Designing a minibinder against a LysR family regulator

The target is a LysR family transcriptional regulator from Nocardia, and the sequence shown may be just one of its domains.

Target sequence: MRPDPLSNTSEPLNLYRLAQFLEVAEQLSFTRAARRLHITQQALSTSVRRLEKELGVTLFERTTRRVALTEAGRTLRDGSRTLLLASREVTVRTQRAGALQPL

Starting binder, 75 residues: MSLEEIEEEIEEVEDELRDVGLELAEFMEFAEEEIRENGPTPENMAYIEIQLNAFKAAYDELMAEYRALLAKRAQ

The predicted pose of the binder on its target:
Amino acid sequence: MRPDPLSNTSEPLNLYRLAQFLEVAEQLSFTRAARRLHITQQALSTSVRRLEKELGVTLFERTTRRVALTEAGRTLRDGSRTLLLASREVTVRTQRAGALQPL
Amino acid sequence: MSLEEIEEEIEEVEDELRDVGLELAEFMEFAEEEIRENGPTPENMAYIEIQLNAFKAAYDELMAEYRALLAKRAQ
């Protein structure tokens, strides 16, 4: 399916990548986030960097002492919290509805 | 590839190398504390090895790309 050429919206954000981003945003540490997600720190860093490229923004500032969110990073964090919560709610509601009509 | 495009790719690789370095430093602090607090165990040493191998692979790949870009710029 092709995007409408008159649309001003991008492809939808990948929920898995948003969840990975959100874990870093909550921990403010790639090390702790990667450990909680059970992936390598480099795999997580690569995922976040890809997200930054796709959005055309920098989401984190890194120094020798800390990781911090940029303004764009804070915006995405708040949006990601909302989107992932909504996704979970839809999943649960669908499962409850499907219990009346099991496979 | 134009010189401007080559310079942009060089800057991107340099940024990625800097990020790998900063993230490795954070990981080394975690690893040192883990060993200090719990001593080396088969589990935490295996975890550390997996992480360090991933950092090494990422660094080696970025350095190879960097050298190739520098060679292109010199042409």
């Amino acid at each position: 399916m092709r995007p409408d050429p008159l649309s001003n919206t991008s492809e939808p954000l990948n929920l898995y990548r948003l969840a990975q981003f959100l874990e870093v945003a909550e921990q403010l540490s790639f090390t702790r986030a990667a450990r909680r997600l059970h992936i390598t720190q480099q795999a997580l860093s690569t995922s976040v960097r890809r997200l930054e490229k796709e959005l055309g923004v920098t989401l984190f500032e890194r120094t020798t002492r800390r990781v911090a969110l940029t303004e764009a990073g804070r915006t995405l964090r708040d949006g990601s919290r909302t989107l992932l919560l909504a996704s979970r709610e839809v999943t649960v509601r669908t499962q409850r509805a499907g219990a009346l009509q099991p496979l | 590839m134009s010189l401007e495009e080559i310079e942009e790719e060089i800057e991107e690789v340099e940024d990625e190398l800097r990020d790998v370095g900063l993230e490795l430093a954070e990981f080394m602090e975690f690893a040192e504390e883990e060993i200090r607090e719990n001593g080396p165990t088969p589990e935490n040493m295996a975890y550390i090895e997996i992480q360090l191998n991933a950092f090494k692979a990422a660094y080696d790949e970025l350095m190879a790309e960097y050298r190739a870009l520098l060679a292109k710029r010199a042409q």

The site spans a helical region of the target, roughly Ser29 to Lys53, and a stretch of strand and loop from Arg62 to Val67. It is rich in arginines and small polar side chains, and the binder faces it with helices 1 and 2.

Every structure and every effect on binding here comes from a computer model, not from measurement. Each trial alters the incumbent, the best design so far, and is compared with it. All changes are to binder residues.

1. What does Glu16→Asp + Glu37→Arg, both in helix 1, do to the starting design? Prediction: the variant binds worse. Glu16 lies against the target's Arg49 and forms a salt bridge with it, while Glu37 has no lasting contact. The variant cannot be placed on the target with confidence, and the loss cannot be assigned to either change. Neither is kept.

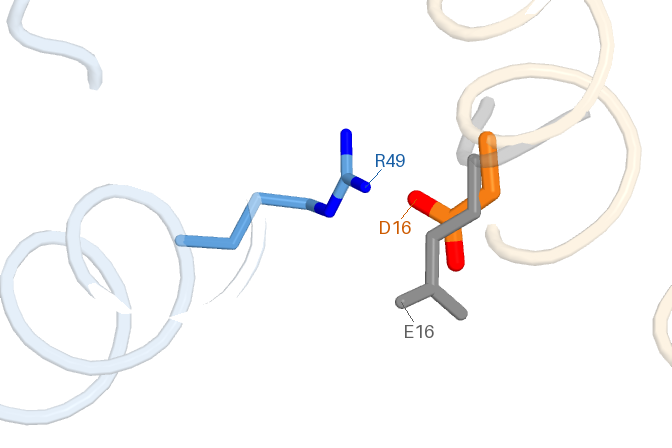
Glu16→Asp beside the target's Arg49, with the old side chain gray, the new one orange and target residues blue, as in all the close-ups. These views use one predicted model apiece and draw its polar contacts as dashes; the description keeps to bonds found in a majority of the models.

2. How does Asp15→Gln in helix 1 fare? Prediction: the calculation disfavors it. Asp15 only grazes the target's Arg49, yet with the longer, neutral glutamine no reliable binding pose emerges. So faint a contact does not explain the loss. The starting design remains the incumbent.

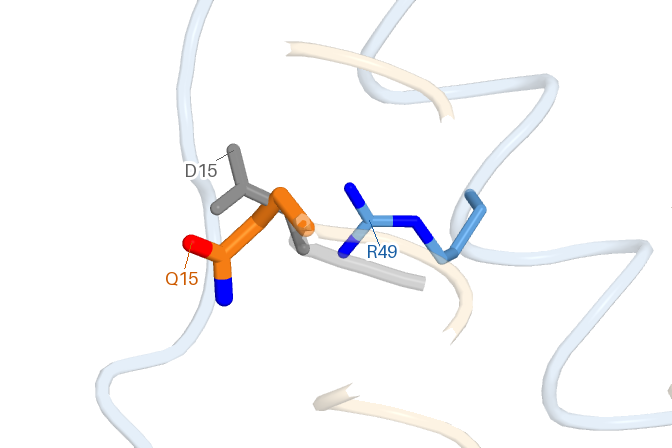
Asp15→Gln with the target's Arg49.

3. What follows from Glu26→Met + Gln51→Pro, one change in each contacting helix? Prediction: binding is far worse. Glu26 hydrogen-bonds to the target's Ser29 and rests against Ser29 and Thr31. Gln51 rests on the target's Thr40 and hydrogen-bonds to the backbone of Gln41. The variant has no dependable pose. Both polar side chains are gone, and proline can also disrupt a helix, so either change could be responsible. Both are dropped.

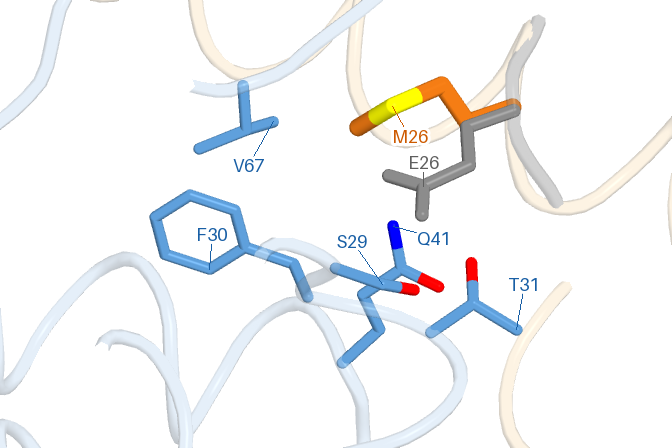
Glu26→Met, with the variant laid onto the earlier design's pose, among the target's Ser29, Phe30, Thr31, Gln41 and Val67.

4. What about Ala25→Val in helix 1? Prediction: the calculation favors it. Neither alanine nor valine makes steady contact with the target, so the contacts offer no explanation. The larger side chain might adjust the binder's own packing, but that is conjecture. The Val25 design becomes the incumbent.

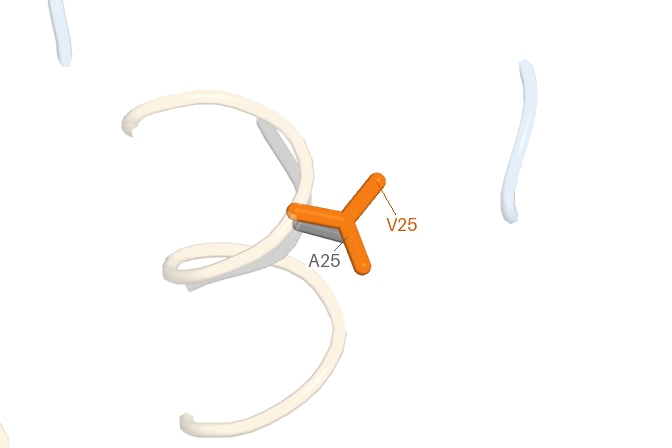
Ala25→Val, with no target residue close enough to be drawn.

5. What does Glu16→Asp do alone? Prediction: it binds worse than the incumbent. In the Val25 design, Glu16 packs against the target's Arg49, and Asp16 trades that packing for a salt bridge to the same residue. The longer side chain's contact with the arginine may be worth more here than the charge pair. Glu16 stays.

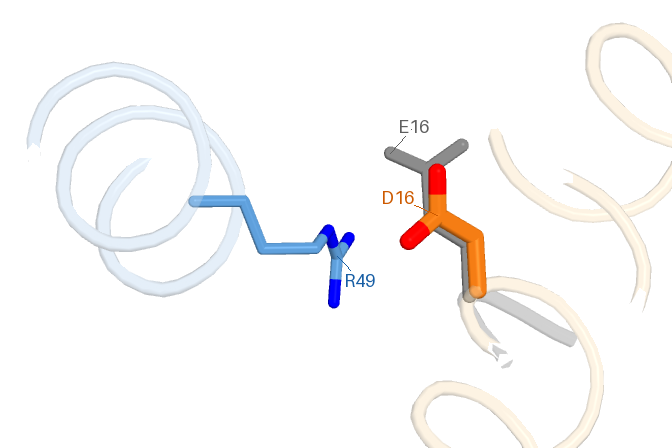
Glu16→Asp with the target's Arg49.

6. How does the binder respond to Phe30→Ser in helix 1 + Phe55→His in helix 2? Prediction: the pair is strongly disfavored. The binder's Phe30 lies on the target's Thr31 and Arg35, and its Phe55 on the target's Gln41 and Gln42. With smaller, more polar side chains at both positions, the pose becomes uncertain. Lost packing is a plausible cause, though this trial cannot say at which position. Neither change is adopted.

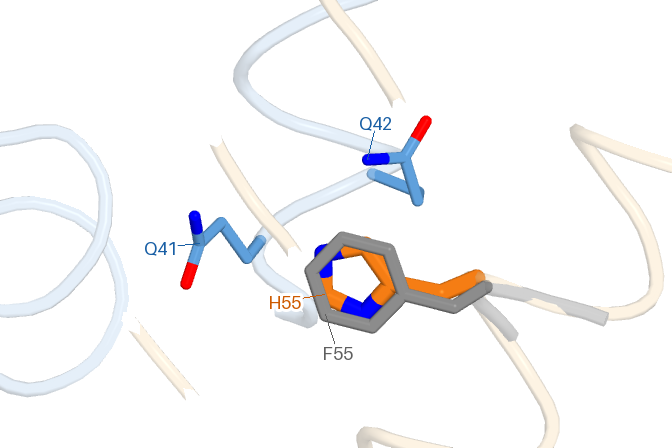
Phe55→His, with the variant laid onto the earlier design's pose, near the target's Gln41 and Gln42.

7. What happens with Glu26→Ile in helix 1? Prediction: the design binds far worse. The glutamate hydrogen-bonds to the target's Ser29 and touches Thr31, whereas the isoleucine variant finds no convincing pose. A branched hydrocarbon cannot accept that hydrogen bond and probably suits this polar patch poorly. Position 26 can therefore cause a large loss without any change at 51. The incumbent stands.

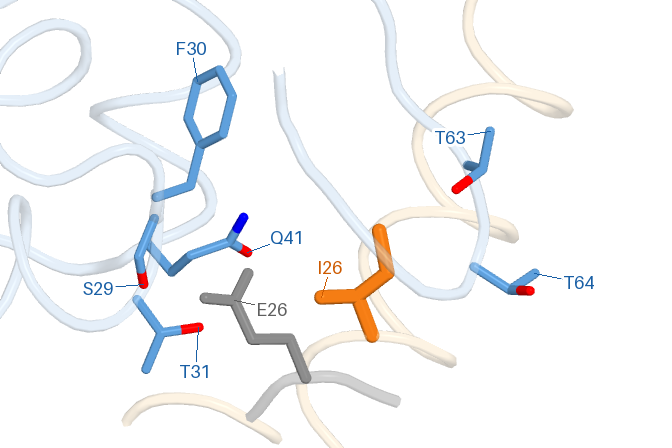
Glu26→Ile among the target's Ser29, Phe30, Thr31, Gln41, Thr63 and Thr64.

8. Where does Glu12→Asp in helix 1 lead? Prediction: binding is about the same. Glu12 forms a salt bridge with the target's Lys53, which the shorter aspartate scarcely reaches. This bridge at the edge of the site seems to contribute little. With no gain, Glu12 is retained.

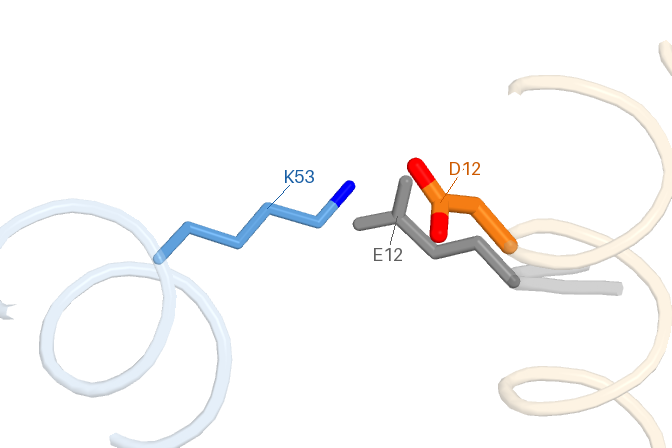
Glu12→Asp with the target's Lys53.

9. And Glu26→Thr? Prediction: the calculation strongly disfavors it. Glutamate's contacts with the target's Ser29 and Thr31 again give way to an uncertain pose. Threonine can form hydrogen bonds, so polarity alone appears insufficient. The position probably needs glutamate's reach, its charge or both, although threonine and isoleucine also share a branched shape that helices tolerate less well. Glu26 stays.

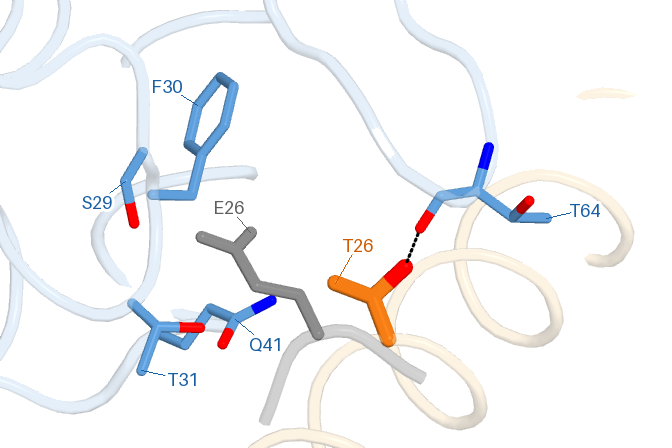
Glu26→Thr among the target's Ser29, Phe30, Thr31, Gln41 and Thr64.

10. What is the effect of Leu22→Phe in helix 1? Prediction: there is no appreciable change in binding. Leu22 sits against the target's Arg62, Thr63 and Thr64. The ring keeps Arg62 and Thr64 but loses Thr63, while the binder's Glu26 gains a hydrogen bond to the backbone of the target's Phe30. Either hydrophobic side chain seems adequate here, and the incumbent keeps leucine.

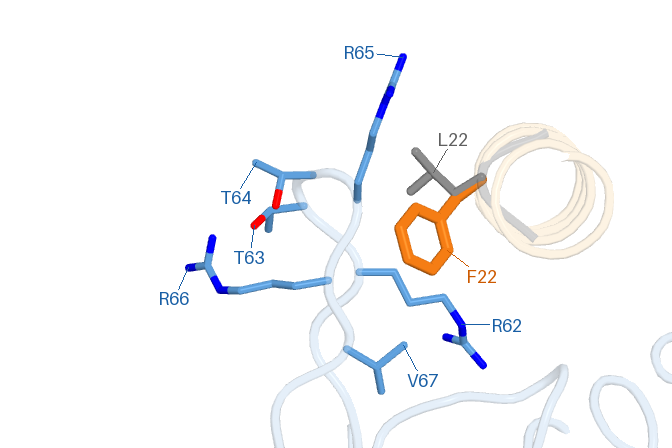
Leu22→Phe beside the target's stretch from Arg62 to Val67.

11. How does Asp15→Asn compare? Prediction: it is level with the incumbent. The slight touch on the target's Arg49 disappears at no evident cost, so the charge at 15 looks dispensable. That argues against lost charge as the whole explanation for trial 2, though that trial used the design without Val25. Asp15 is left in place.

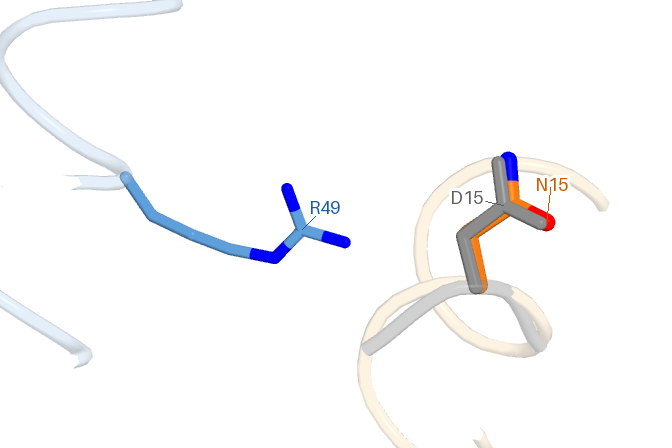
Asp15→Asn with the target's Arg49.

12. What does Glu23→Arg in helix 1 do? Prediction: the variant binds far worse. Glu23 is central to the interface: it packs on the target's Phe30, hydrogen-bonds to Gln42 and Ser45, forms a salt bridge with Arg62, and uses its own backbone to bond to Gln41. The arginine variant cannot be positioned reliably, plausibly because a positive charge would now face the target's Arg62. It is discarded.

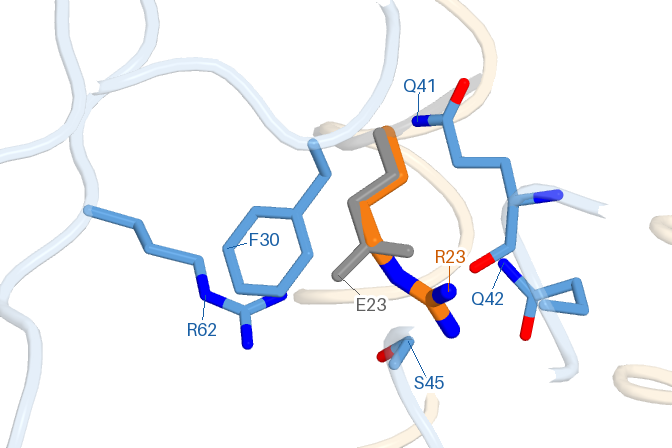
Glu23→Arg, with the variant laid onto the earlier design's pose, among the target's Phe30, Gln41, Gln42, Ser45 and Arg62.

13. What if the change is Glu23→Met? Prediction: it is heavily disfavored. Methionine preserves the contacts with the target's Phe30 and Gln41 but loses the bonds to Gln42, Ser45 and Arg62. The binder's Asp19 also stops packing on Arg62, and its Leu22 leaves Thr63 and Thr64. New links, from the binder's Glu26 to the target's Gln41 and from its Glu29 to the target's Arg65, do not compensate. The acidic group seems to matter more than side-chain length, and Glu23 is kept.

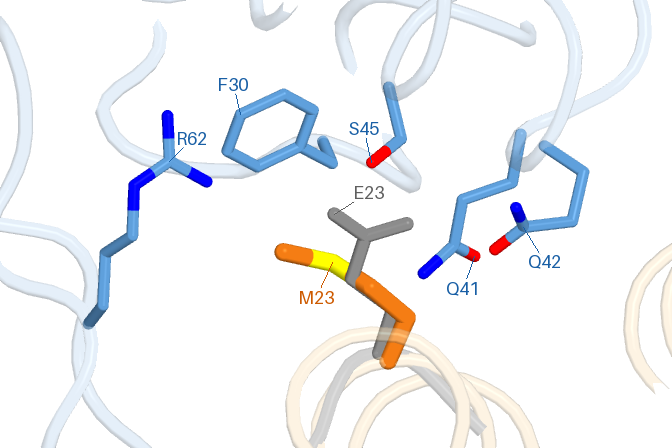
Glu23→Met among the target's Phe30, Gln41, Gln42, Ser45 and Arg62.

14. How does Phe30→Ser fare alone? Prediction: binding is far worse. The binder loses the ring that covers the target's Thr31 and Arg35, and no trustworthy pose remains. Serine is probably too small to span that surface. This change could account for trial 6 by itself, which leaves the effect of Phe55→His unknown. The incumbent is unchanged.

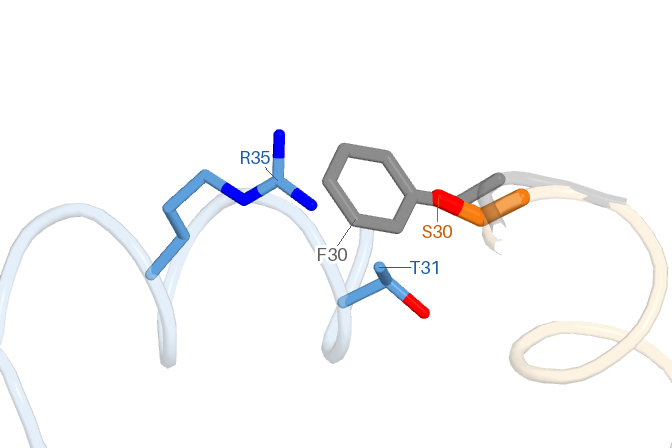
The binder's Phe30→Ser with the target's Thr31 and Arg35.

15. What comes of Phe30→Tyr in helix 1 + Tyr47→Trp in helix 2? Prediction: the design binds better. Tyr30 keeps the packing on the target's Thr31 and Arg35 and extends it to Arg32. Trp47 lies against Arg35, which Tyr47 only brushed. The binder's Glu34 gains a salt bridge to Arg35, and its Glu26 a hydrogen bond to the backbone of the target's Phe30, while its Glu23 stops packing on that residue. Aromatic rings pair well with arginine's flat, charged end, which may explain the gain, but neither change is tested alone. Both enter the incumbent.

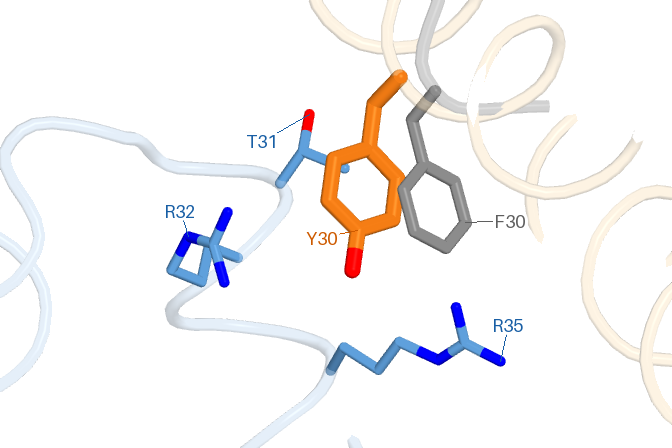
The binder's Phe30→Tyr with the target's Thr31, Arg32 and Arg35.

16. What about Glu4→Trp, near the start of helix 1? Prediction: the calculation is essentially indifferent. Neither side chain holds a contact with the target, so a large ring seems to add nothing this far from the main interface. It is not carried forward.

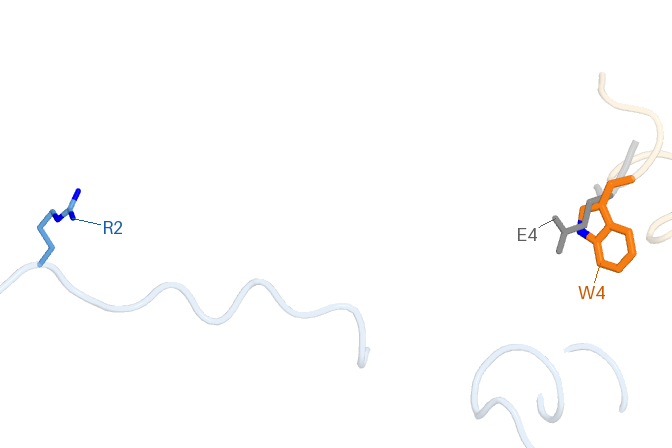
Glu4→Trp with the target's Arg2.

17. What does Glu23→Asp bring? Prediction: it is favored over the incumbent. Aspartate keeps the bonds to the target's Gln41, Ser45 and Arg62, giving up the one to Gln42. The binder's Glu26 now packs on the target's Phe30 and forms a salt bridge with Arg62. Meanwhile the binder's Asp19 lets go of Arg62, and its Phe55 of Gln42. The shorter acid may preserve the useful charge while letting Glu26 settle closer. Asp23 joins the incumbent.

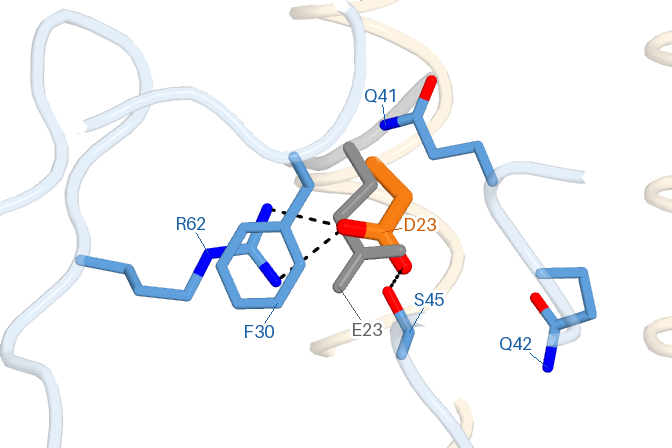
Glu23→Asp among the target's Phe30, Gln41, Gln42, Ser45 and Arg62.

18. How does Asp23→Tyr perform? Prediction: it binds worse. The ring packs on the target's Phe30, Gln41 and Ser45, but the position's hydrogen bonds and its salt bridge to Arg62 are lost. The binder's Leu22 slips off the target's Thr63 and Thr64, and Glu26 stops packing on Ser29. Glu26 does gain a hydrogen bond to the target's Thr31, and Ala54 and Phe55 meet its Gln42. Added packing apparently cannot replace the acid, so Asp23 stays.

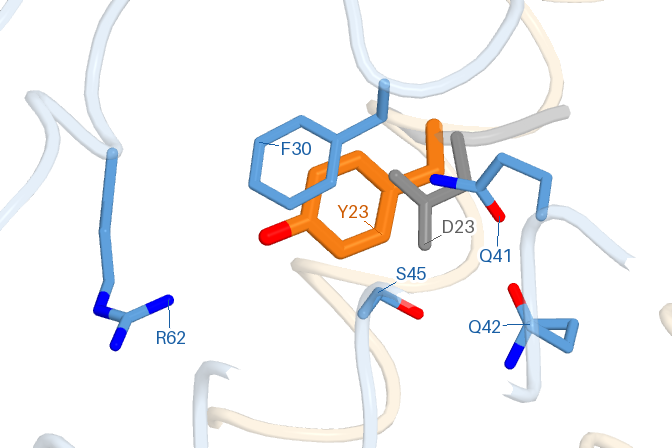
Asp23→Tyr among the target's Phe30, Gln41, Gln42, Ser45 and Arg62.

The best design overall comes from trial 17 and carries Glu23→Asp + Ala25→Val + Phe30→Tyr + Tyr47→Trp. It is predicted to bind far better than the starting design, with a confidently modelled interface.

Final binder: MSLEEIEEEIEEVEDELRDVGLDLVEFMEYAEEEIRENGPTPENMAWIEIQLNAFKAAYDELMAEYRALLAKRAQ

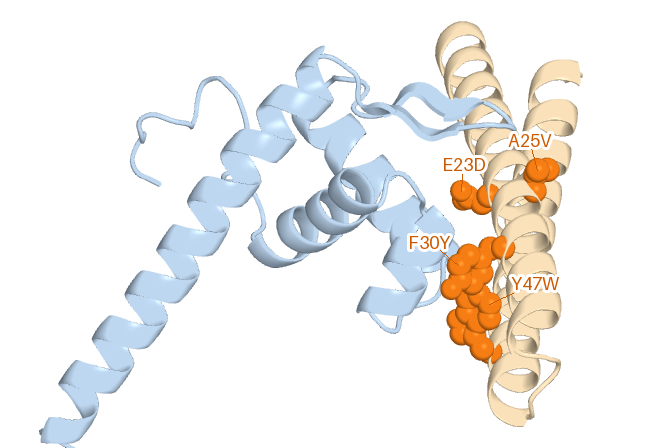
The whole final complex, with the target pale blue, the binder pale orange and the side chains that differ from the start as orange spheres.

What does this target want from a binder? The predictions favor acids at binder positions 23 and 26. Aspartate does best at 23, facing the target's Ser45 and Arg62. Glutamate at 26 reaches the target's Ser29, Phe30, Thr31 and Arg62. They also favor aromatic cover for the target's Thr31, Arg32 and Arg35, supplied by Tyr30 and Trp47 as a pair, with the binder's Glu34 and Asn44 adding polar contacts to Arg35.

Around this core, leucine or phenylalanine serves at 22, glutamate is preferred to aspartate at 16, and valine is favored over alanine at 25 for reasons the contacts do not reveal. The binder's Gln51, Ala54, Phe55 and Ala58 line the target's Thr40 to Gln42, and its Asp19 pairs with Arg49, but none is tested alone. Positions 4 and 12 tolerate the changes tried, and 15 accepts asparagine but apparently not glutamine.

Above all, the predictions argue against a positive or uncharged side chain at 23, a short branched one at 26, and a small one in place of the ring at 30.